# A minibinder against a type-4 uracil-DNA glycosylase

The target was a type-4 uracil-DNA glycosylase from Chloroflexota: MNDYDDIVRQIAGCTRCALSERRTRTVPGDGSPSADIMFIGEAPGYNEDRQGLPFVGAAGNVLTDLLAGIGLSRSDVYITNMVKCRPDNNRDPLAAELDACSAYLDAQIELIDPKVIVTLGRFSFGKFFPGRSISRERGKPRSWRGRMIYPMYHPAATLHNPRLRPALQNDFRNLLPLVEEVIAMPSDMQQDDAAPDESETPAQQLSMF

The starting design was a 74-residue minibinder: MSELELFREFVEWLLENQENPELKEAVDVVLKYIEEPIPGWSSGIMTPEQQRALELYNESYKWLFDIFLKEKAQ

This is the structural model for those sequences.
Amino acid sequence: MNDYDDIVRQIAGCTRCALSERRTRTVPGDGSPSADIMFIGEAPGYNEDRQGLPFVGAAGNVLTDLLAGIGLSRSDVYITNMVKCRPDNNRDPLAAELDACSAYLDAQIELIDPKVIVTLGRFSFGKFFPGRSISRERGKPRSWRGRMIYPMYHPAATLHNPRLRPALQNDFRNLLPLVEEVIAMPSDMQQDDAAPDESETPAQQLSMF
Amino acid sequence: MSELELFREFVEWLLENQENPELKEAVDVVLKYIEEPIPGWSSGIMTPEQQRALELYNESYKWLFDIFLKEKAQ
Repeated sequence: MNDYDDIVRQIAGCTRCALSERRTRTVPGDGSPSADIMFIGEAPGYNEDRQGLPFVGAAGNVLTDLLAGIGLSRSDVYITNMVKCRPDNNRDPLAAELDACSAYLDAQIELIDPKVIVTLGRFSFGKFFPGRSISRERGKPRSWRGRMIYPMYHPAATLHNPRLRPALQNDFRNLLPLVEEVIAMPSDMQQDDAAPDESETPAQQLSMF
Repeated sequence: MSELELFREFVEWLLENQENPELKEAVDVVLKYIEEPIPGWSSGIMTPEQQRALELYNESYKWLFDIFLKEKAQ
């Protein structure tokens, strides 16, 4: 039984926050545990909660279509969310819920070790670059602790604003070239674009998981 | 000008007007819901608060886009 299966099993039985009280099942993630591209959304919705899989509702169909537009399937990437349980009425997750669930996402990032992390929406982008605007930063890759973060609008937003769809399509077209670029320059990405933490190295912080 | 370029120009205009007191409330609403999904939208069942957020977003978007187009025509 591998370390990824251990994380999935821990998530499946988790009671670390109040979201566990009303979920049908947890949604750990889906795709390749060795993927070069990892997508991080906000939270499971109604369909995700019932199926135990991320991005399988209307927003998930948008994500699948965007991937197909660049020649990828869901099995070529890894897909997850900031929290692994559905909030009631699909409300935004609370700070305490994000904090209680964060260790799972940190462990998933370490184990999968993707070349590019794609943030989908404000909650996942804010994990890496708090206080920055997605509308200013989308489609612009940024370094975070030796990893490449590529911010995008959330696919669900296209459901109430279809004008976002072409912007997402354009940002997706740059994704595979970005992965190739990161593979070519791995050691130069150790310094972060985020607000400085001058006293610590990324290795010390990551080893706590 | 393509639809994508027009949308990008509108978003830049919104960002430039975030501190305009006459527009700020509407600009904040539109930028929020461009950057976040409206909760409940994809499930088809919305609370009254979520439904009002959608209505406010659509109203704010239309009003601001009309102003943007008028300014662009100058």

All structures and binding outcomes here were computed, and none came from an experiment.

The site spanned several helices and loops of the target. The binder's first helix lay against target residues from Arg163 to Asn170 and reached across to Ser135 and Arg136. The end of its second helix met the target's Ser133, Ile134, Ser135 and Tyr153. A long binder loop then ran past target Arg122, His154, Ala156, Leu159 and His160 to Asn89, and the third helix touched target Asn89, His160 and Asn161.

Each candidate was made from the running best, initially the starting design, and compared with it.

## Around target Arg122 and His160

With the binder changes glutamate 36 to glutamine and methionine 46 to arginine introduced, predicted affinity fell sharply. Binder Glu36 had formed a salt bridge with target Arg122 while sitting near the like charge of target Asp92, and binder Met46 had had no steady partner. The candidate could not be placed reliably on the target, so the damage could not be assigned to either change.

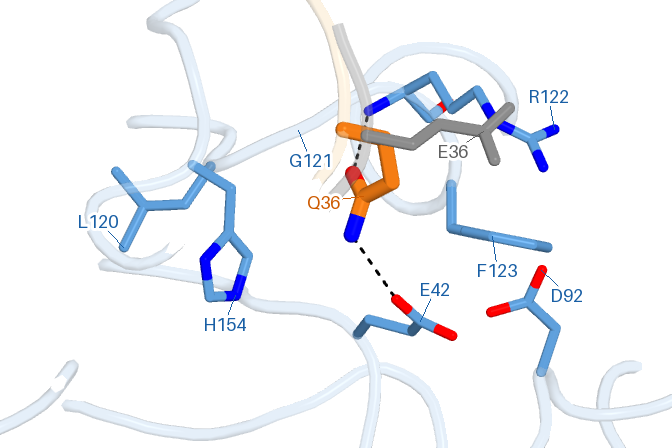
Binder glutamate 36 to glutamine, with the old side chain gray, the new one orange, and target residues including Glu42, Asp92 and Arg122 blue. In every panel, a dashed line is a polar contact in that particular model; the text goes by what most predictions agree on, which may be fewer bonds.

The short version for tyrosine 57 to lysine: likely much worse binding. From the third helix, binder Tyr57 had rested against target His160 and hydrogen-bonded to target Asn161. With lysine there, no convincing complex emerged. A flexible, charged chain was probably a poor substitute for a ring that offered both a flat packing surface and a hydroxyl.

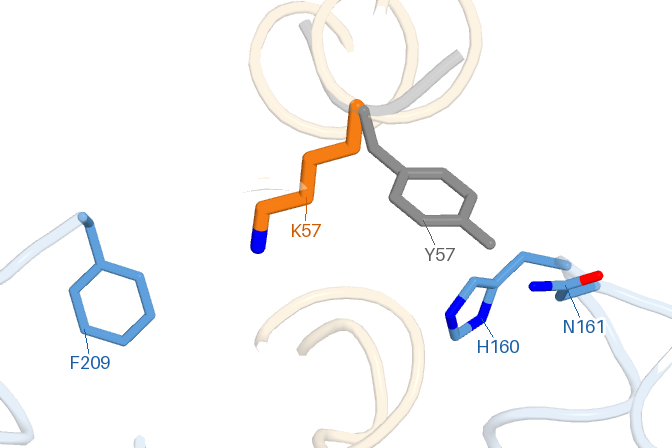
Binder tyrosine 57 to lysine, with target His160 and Asn161.

The candidate carrying tryptophan 41 to valine was predicted to bind more strongly than the running best. In the binder loop, Trp41 had touched target Leu159 and His160 and hydrogen-bonded to the Leu159 backbone, whereas valine kept only the packing against Leu159. Nearby, however, binder Ser42 gained a hydrogen bond to the backbone of target Ala59, and binder Ile45 reached target Tyr46. The smaller side chain may have let the loop settle better, outweighing the first helix's lost contacts with target Pro166 and Arg136. Val41 was carried forward.

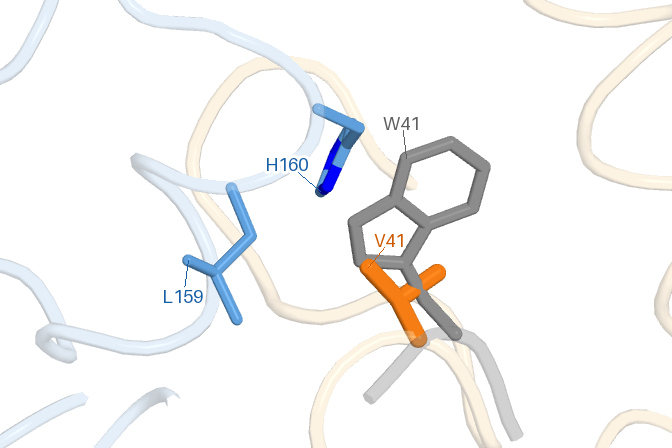
Binder tryptophan 41 to valine, with target Leu159 and His160.

## The target surface from His154 to Leu164

Our calculations indicated that phenylalanine 7 to isoleucine strongly disfavored complex formation. Phe7, on the binder's first helix, had leaned on target Leu164, and the candidate had no well-defined bound position. The shorter, branched isoleucine perhaps could not fill the space the ring had occupied.

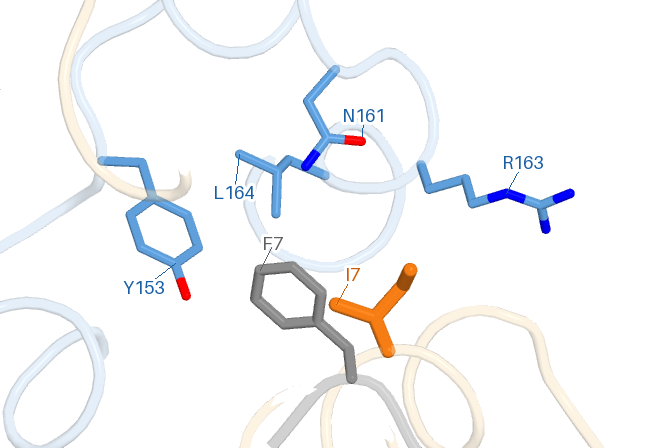
Binder phenylalanine 7 to isoleucine, with target Tyr153, Arg163 and Leu164.

With proline 37 to leucine introduced, modelled affinity dropped steeply. Binder Pro37 had nestled against target His154 and Ala156 near the start of the loop. No trustworthy arrangement was found for leucine, which may have been too bulky there or may have freed a backbone that proline had held in shape.

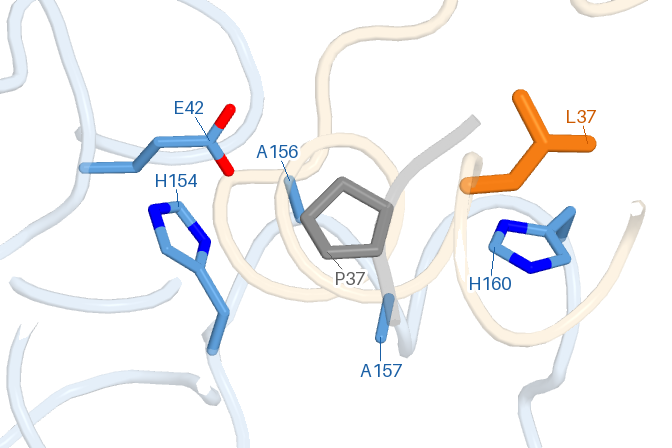
Binder proline 37 to leucine, laid onto the earlier design's pose beside target His154 and Ala156.

## The binder loop and the end of the second helix

For glutamate 36 to asparagine together with isoleucine 38 to methionine, the short version was likely better binding. In the running best, binder Glu36 had lain against target Arg122 and hydrogen-bonded to its backbone, by then without the salt bridge. Asn36 kept both contacts, lost a backbone hydrogen bond to target His160, and added a hydrogen bond to target Glu42 and packing against target Phe123. A neutral amide plausibly suited a spot so close to a carboxylate. Binder Met38 touched target His160 as isoleucine had, and the first helix regained target Pro166, Asn170 and Arg136. Neither change was tested alone, and both were carried forward.

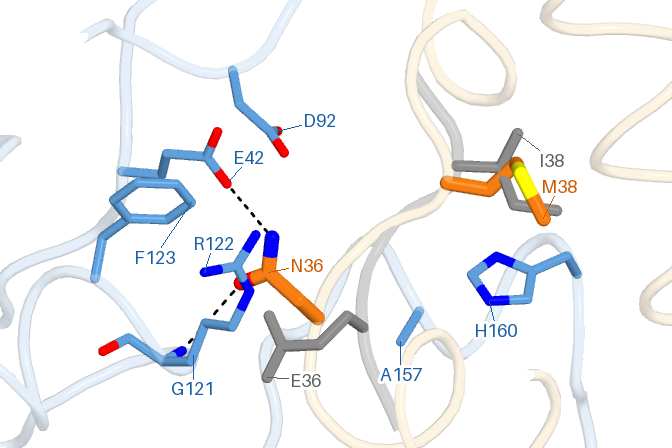
Binder glutamate 36 to asparagine and isoleucine 38 to methionine, with target Glu42, Arg122, Phe123 and His160.

A candidate combining methionine 38 to asparagine with proline 39 to glutamine was predicted to bind far more weakly than the running best. Binder Met38 had covered target His160, while binder Pro39 had only grazed target Asn90 and Asp92. The resulting complex was too uncertain to interpret, and lost nonpolar packing, a looser loop or both could have been responsible.

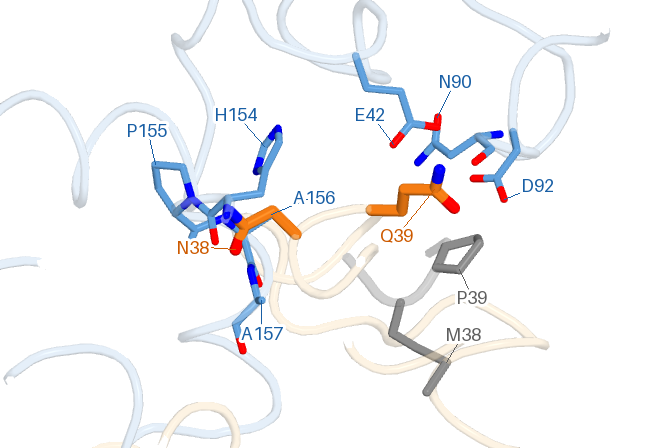
Binder methionine 38 to asparagine and proline 39 to glutamine, laid onto the earlier design's pose near target Asn90, Asp92 and His154.

The calculations indicated that glutamate 35 to asparagine with serine 42 to isoleucine heavily disfavored the complex. At the end of the second helix, binder Glu35 had hydrogen-bonded to target Ser133 and to both the side chain and backbone of target Ser135. Binder Ser42 had merely brushed target Ala58, Ala59 and Leu159. The candidate found no dependable placement. Asparagine may have been too short to maintain the glutamate's network, though the isoleucine could also have contributed.

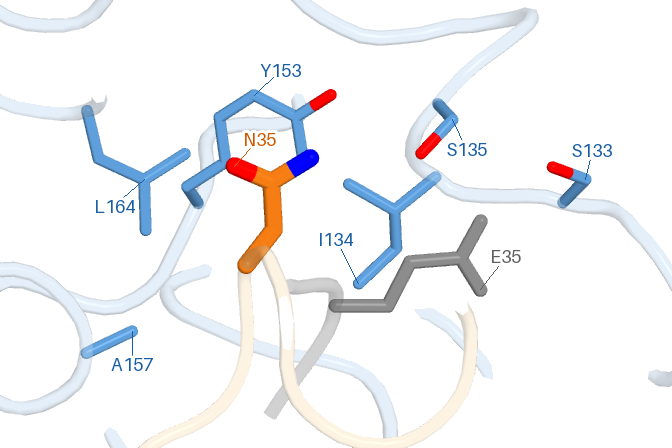
Binder glutamate 35 to asparagine, laid onto the earlier design's pose beside target Ser133, Ile134 and Ser135.

With serine 42 to aspartate introduced, predicted affinity rose. Where serine had made only glancing contact, binder Asp42 hydrogen-bonded to the backbone of target Ala58 and Ala59 and sat against Ala58 and Leu159. Those alanines began a target helix, where exposed backbone amides generally welcome a carboxylate, and this apparently outweighed the nearby negative charge of target Glu48. Binder Glu35 also gained a salt bridge with target Arg122. Asp42 was carried forward.

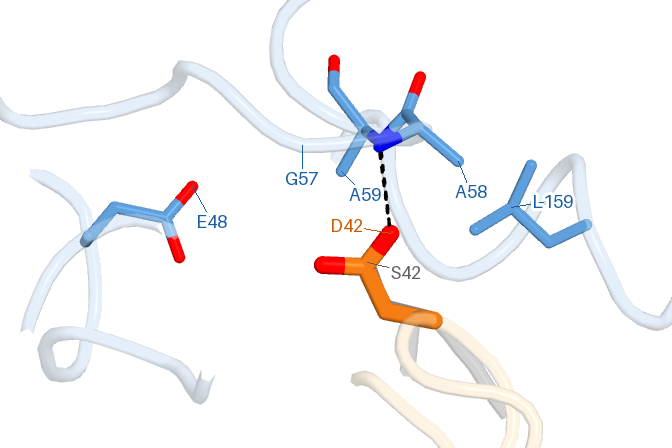
Binder serine 42 to aspartate, with target Glu48, Ala58, Ala59 and Leu159.

## Beside target Arg163

In short, phenylalanine 7 to tyrosine with valine 41 to tyrosine likely meant worse binding. Binder Tyr7 kept target Arg163 and Leu164 but lost Ala167, and binder Tyr41 touched target Leu159 and His160 just as valine by then did. Packing was also lost between binder Glu35 and target Ser135, and between binder Tyr61 and target Arg163. The added bulk gained no new partners and may have shifted the binder, but the two changes could not be separated.

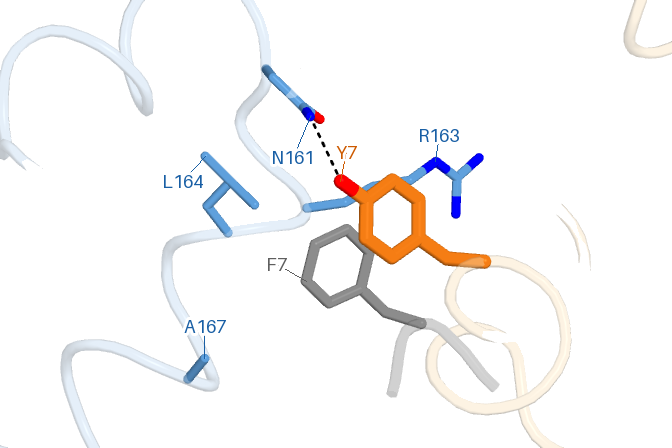
Binder phenylalanine 7 to tyrosine, with target Arg163, Leu164 and Ala167.

The candidate with tyrosine 61 to glutamate was expected to bind about as strongly as the running best. On the binder's third helix, packing against target Arg163 gave way to a salt bridge with it. Some packing was gained elsewhere, but binder Glu35 lost its salt bridge with target Arg122. Gains and losses seemed to cancel, and Tyr61 stayed.

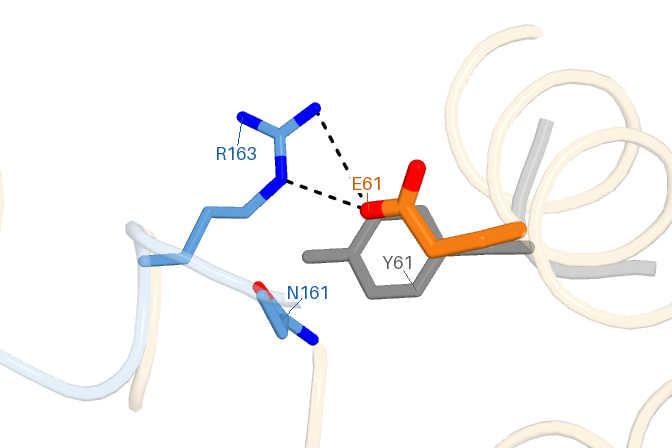
Binder tyrosine 61 to glutamate, with target Asn161 and Arg163.

## The first and second helices

Our calculations indicated that glutamate 35 to tryptophan with methionine 38 to glutamine greatly disfavored binding. Binder Glu35 had tied together target Arg122 and Ser135, and binder Met38 had lain on target His160. No credible bound structure remained. An indole could hardly replace the carboxylate's salt bridge and hydrogen bonds, although the more polar residue at 38 may have shared the blame.

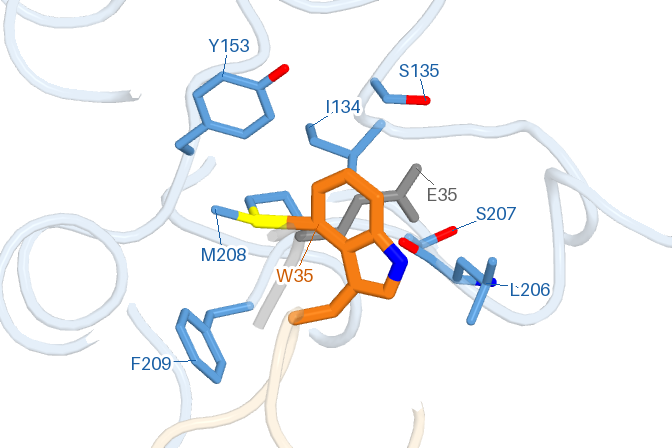
Binder glutamate 35 to tryptophan, with target residues including Ile134, Ser135 and Tyr153.

With leucine 4 to proline introduced, computed affinity fell a long way. Binder Leu4 had fitted against target Pro166, Ala167 and Asn170, and proline kept Pro166 and Asn170 but not Ala167. Despite some new packing elsewhere, binder Phe7 left target Arg163, and binder Tyr33 lost its backbone hydrogen bond to target His160. Proline may have distorted the start of the first helix, since the contacts alone did not explain so large a drop.

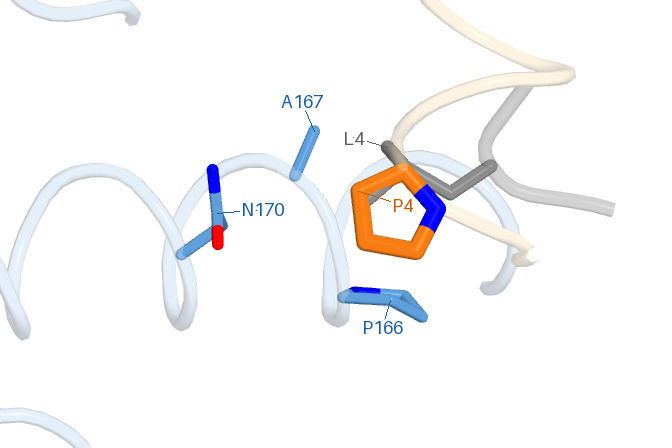
Binder leucine 4 to proline, with target Pro166, Ala167 and Asn170.

The short version for arginine 8 to glutamate with methionine 38 to isoleucine: likely better binding. On the first helix, binder Arg8 had faced the like charge of target Arg138, and Glu8 formed a salt bridge with it instead. Binder position 38, back to its original residue, still touched target His160. Turning repulsion into attraction was the more obvious explanation, though no candidate isolated it. Both changes were carried forward.

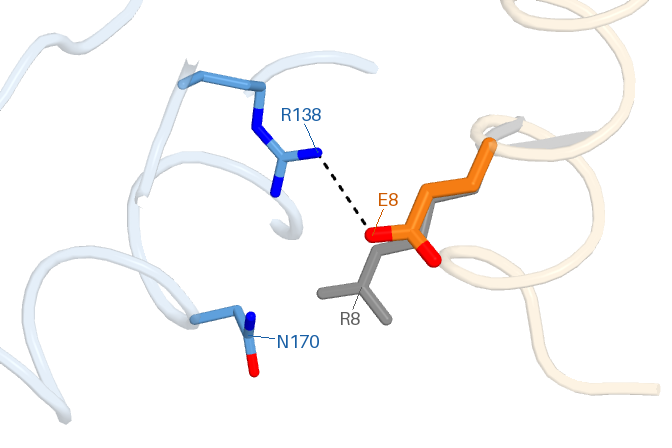
Binder arginine 8 to glutamate, with target Arg138 and Asn170.

## The second and third helices

The candidate bearing leucine 54 to arginine was predicted to bind about as well as the running best. From the third helix, binder Leu54 had scarcely reached target His160, whereas arginine hydrogen-bonded to the backbone of target Leu159. The cost of ordering and desolvating a long, charged side chain may have offset that bond. The change was not kept.

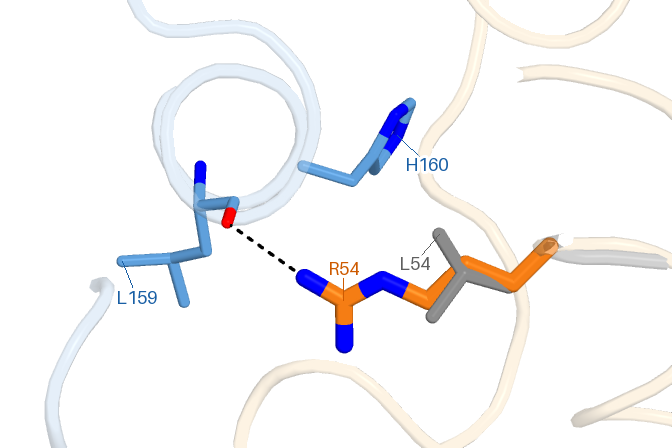
Binder leucine 54 to arginine, with target Leu159 and His160.

By our calculations, leucine 31 to valine with glutamate 35 to arginine strongly disfavored complex formation. Binder Leu31 had only skimmed target Arg122 and Ser135, while binder Glu35 had held a salt bridge to target Arg122 and hydrogen bonds to target Ser133 and Ser135. Neither new residue found a lasting partner, and binder Asn36 lost its bond to the target Arg122 backbone. Placing a positive charge beside that arginine was the likelier cause, although the valine was not tested separately.

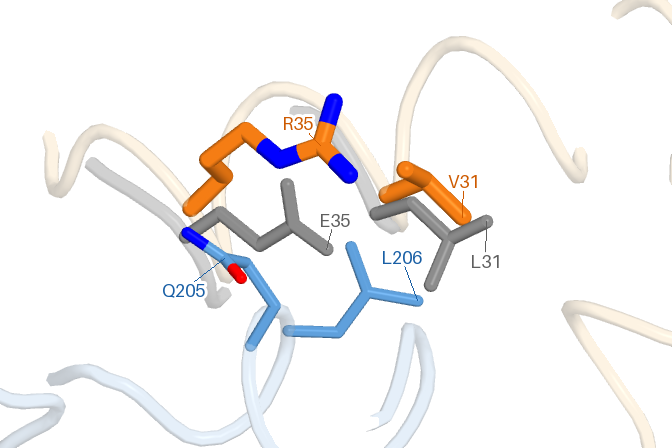
Binder leucine 31 to valine and glutamate 35 to arginine, with the old binder laid onto the new pose near target Gln205 and Leu206.

With tyrosine 61 to phenylalanine introduced, predicted affinity held roughly steady. Binder Phe61 lay against target Arg163 as tyrosine had, and binder Phe7 regained contact with the same arginine. The hydroxyl appeared to contribute little, and the running best was left unchanged.

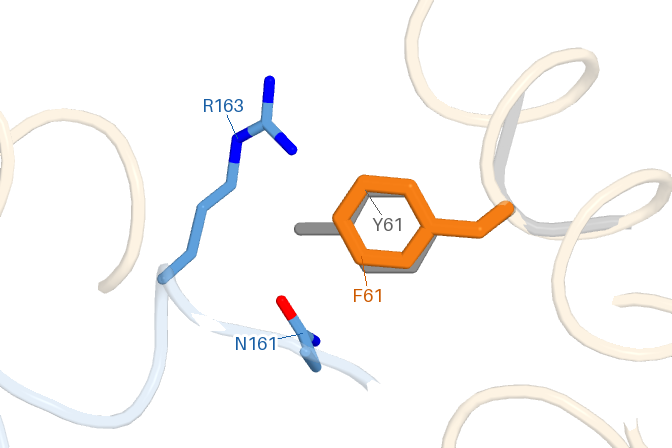
Binder tyrosine 61 to phenylalanine, with target Asn161 and Arg163.

## The whole interface

The best design overall was: MSELELFEEFVEWLLENQENPELKEAVDVVLKYIENPIPGVDSGIMTPEQQRALELYNESYKWLFDIFLKEKAQ

It differed from the start by arginine 8 to glutamate, glutamate 36 to asparagine, tryptophan 41 to valine and serine 42 to aspartate. It was predicted to bind far better than the starting design, with a confidently modelled interface.

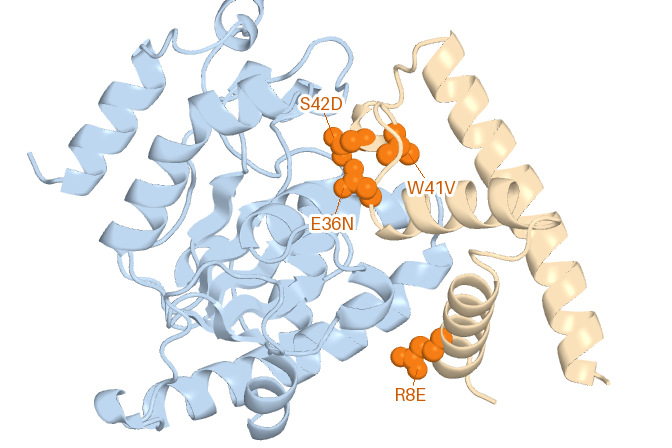
The whole final complex, with the target pale blue, the binder pale orange and the side chains that differ from the start as orange spheres.

The predictions favored a binder anchored by the end of its second helix and the following loop. That meant glutamate at 35 for target Arg122, Ser133 and Ser135, a small amide at 36 for target Glu42 and Phe123, and proline at 37 against target His154 and Ala156. Further along, they favored a nonpolar residue at 38 on target His160, a compact one at 41 on target Leu159, and aspartate at 42 for the backbone of target Ala58 and Ala59.

On the flanks, they favored binder Leu4 and Phe7 against the target helix carrying Leu164 and Ala167, an acid at 8 opposite target Arg138, and binder Tyr57 on target His160 and Asn161. Binder positions 54 and 61 tolerated the changes tried, but new polar bonds there brought no predicted gain.

The predictions argued against proline at binder position 4, isoleucine at 7, leucine at 37 and lysine at 57. Less firmly, because the evidence came mostly from paired changes, they also argued against replacing binder Glu35, putting a polar amide at 38 or placing a large aromatic ring at 41.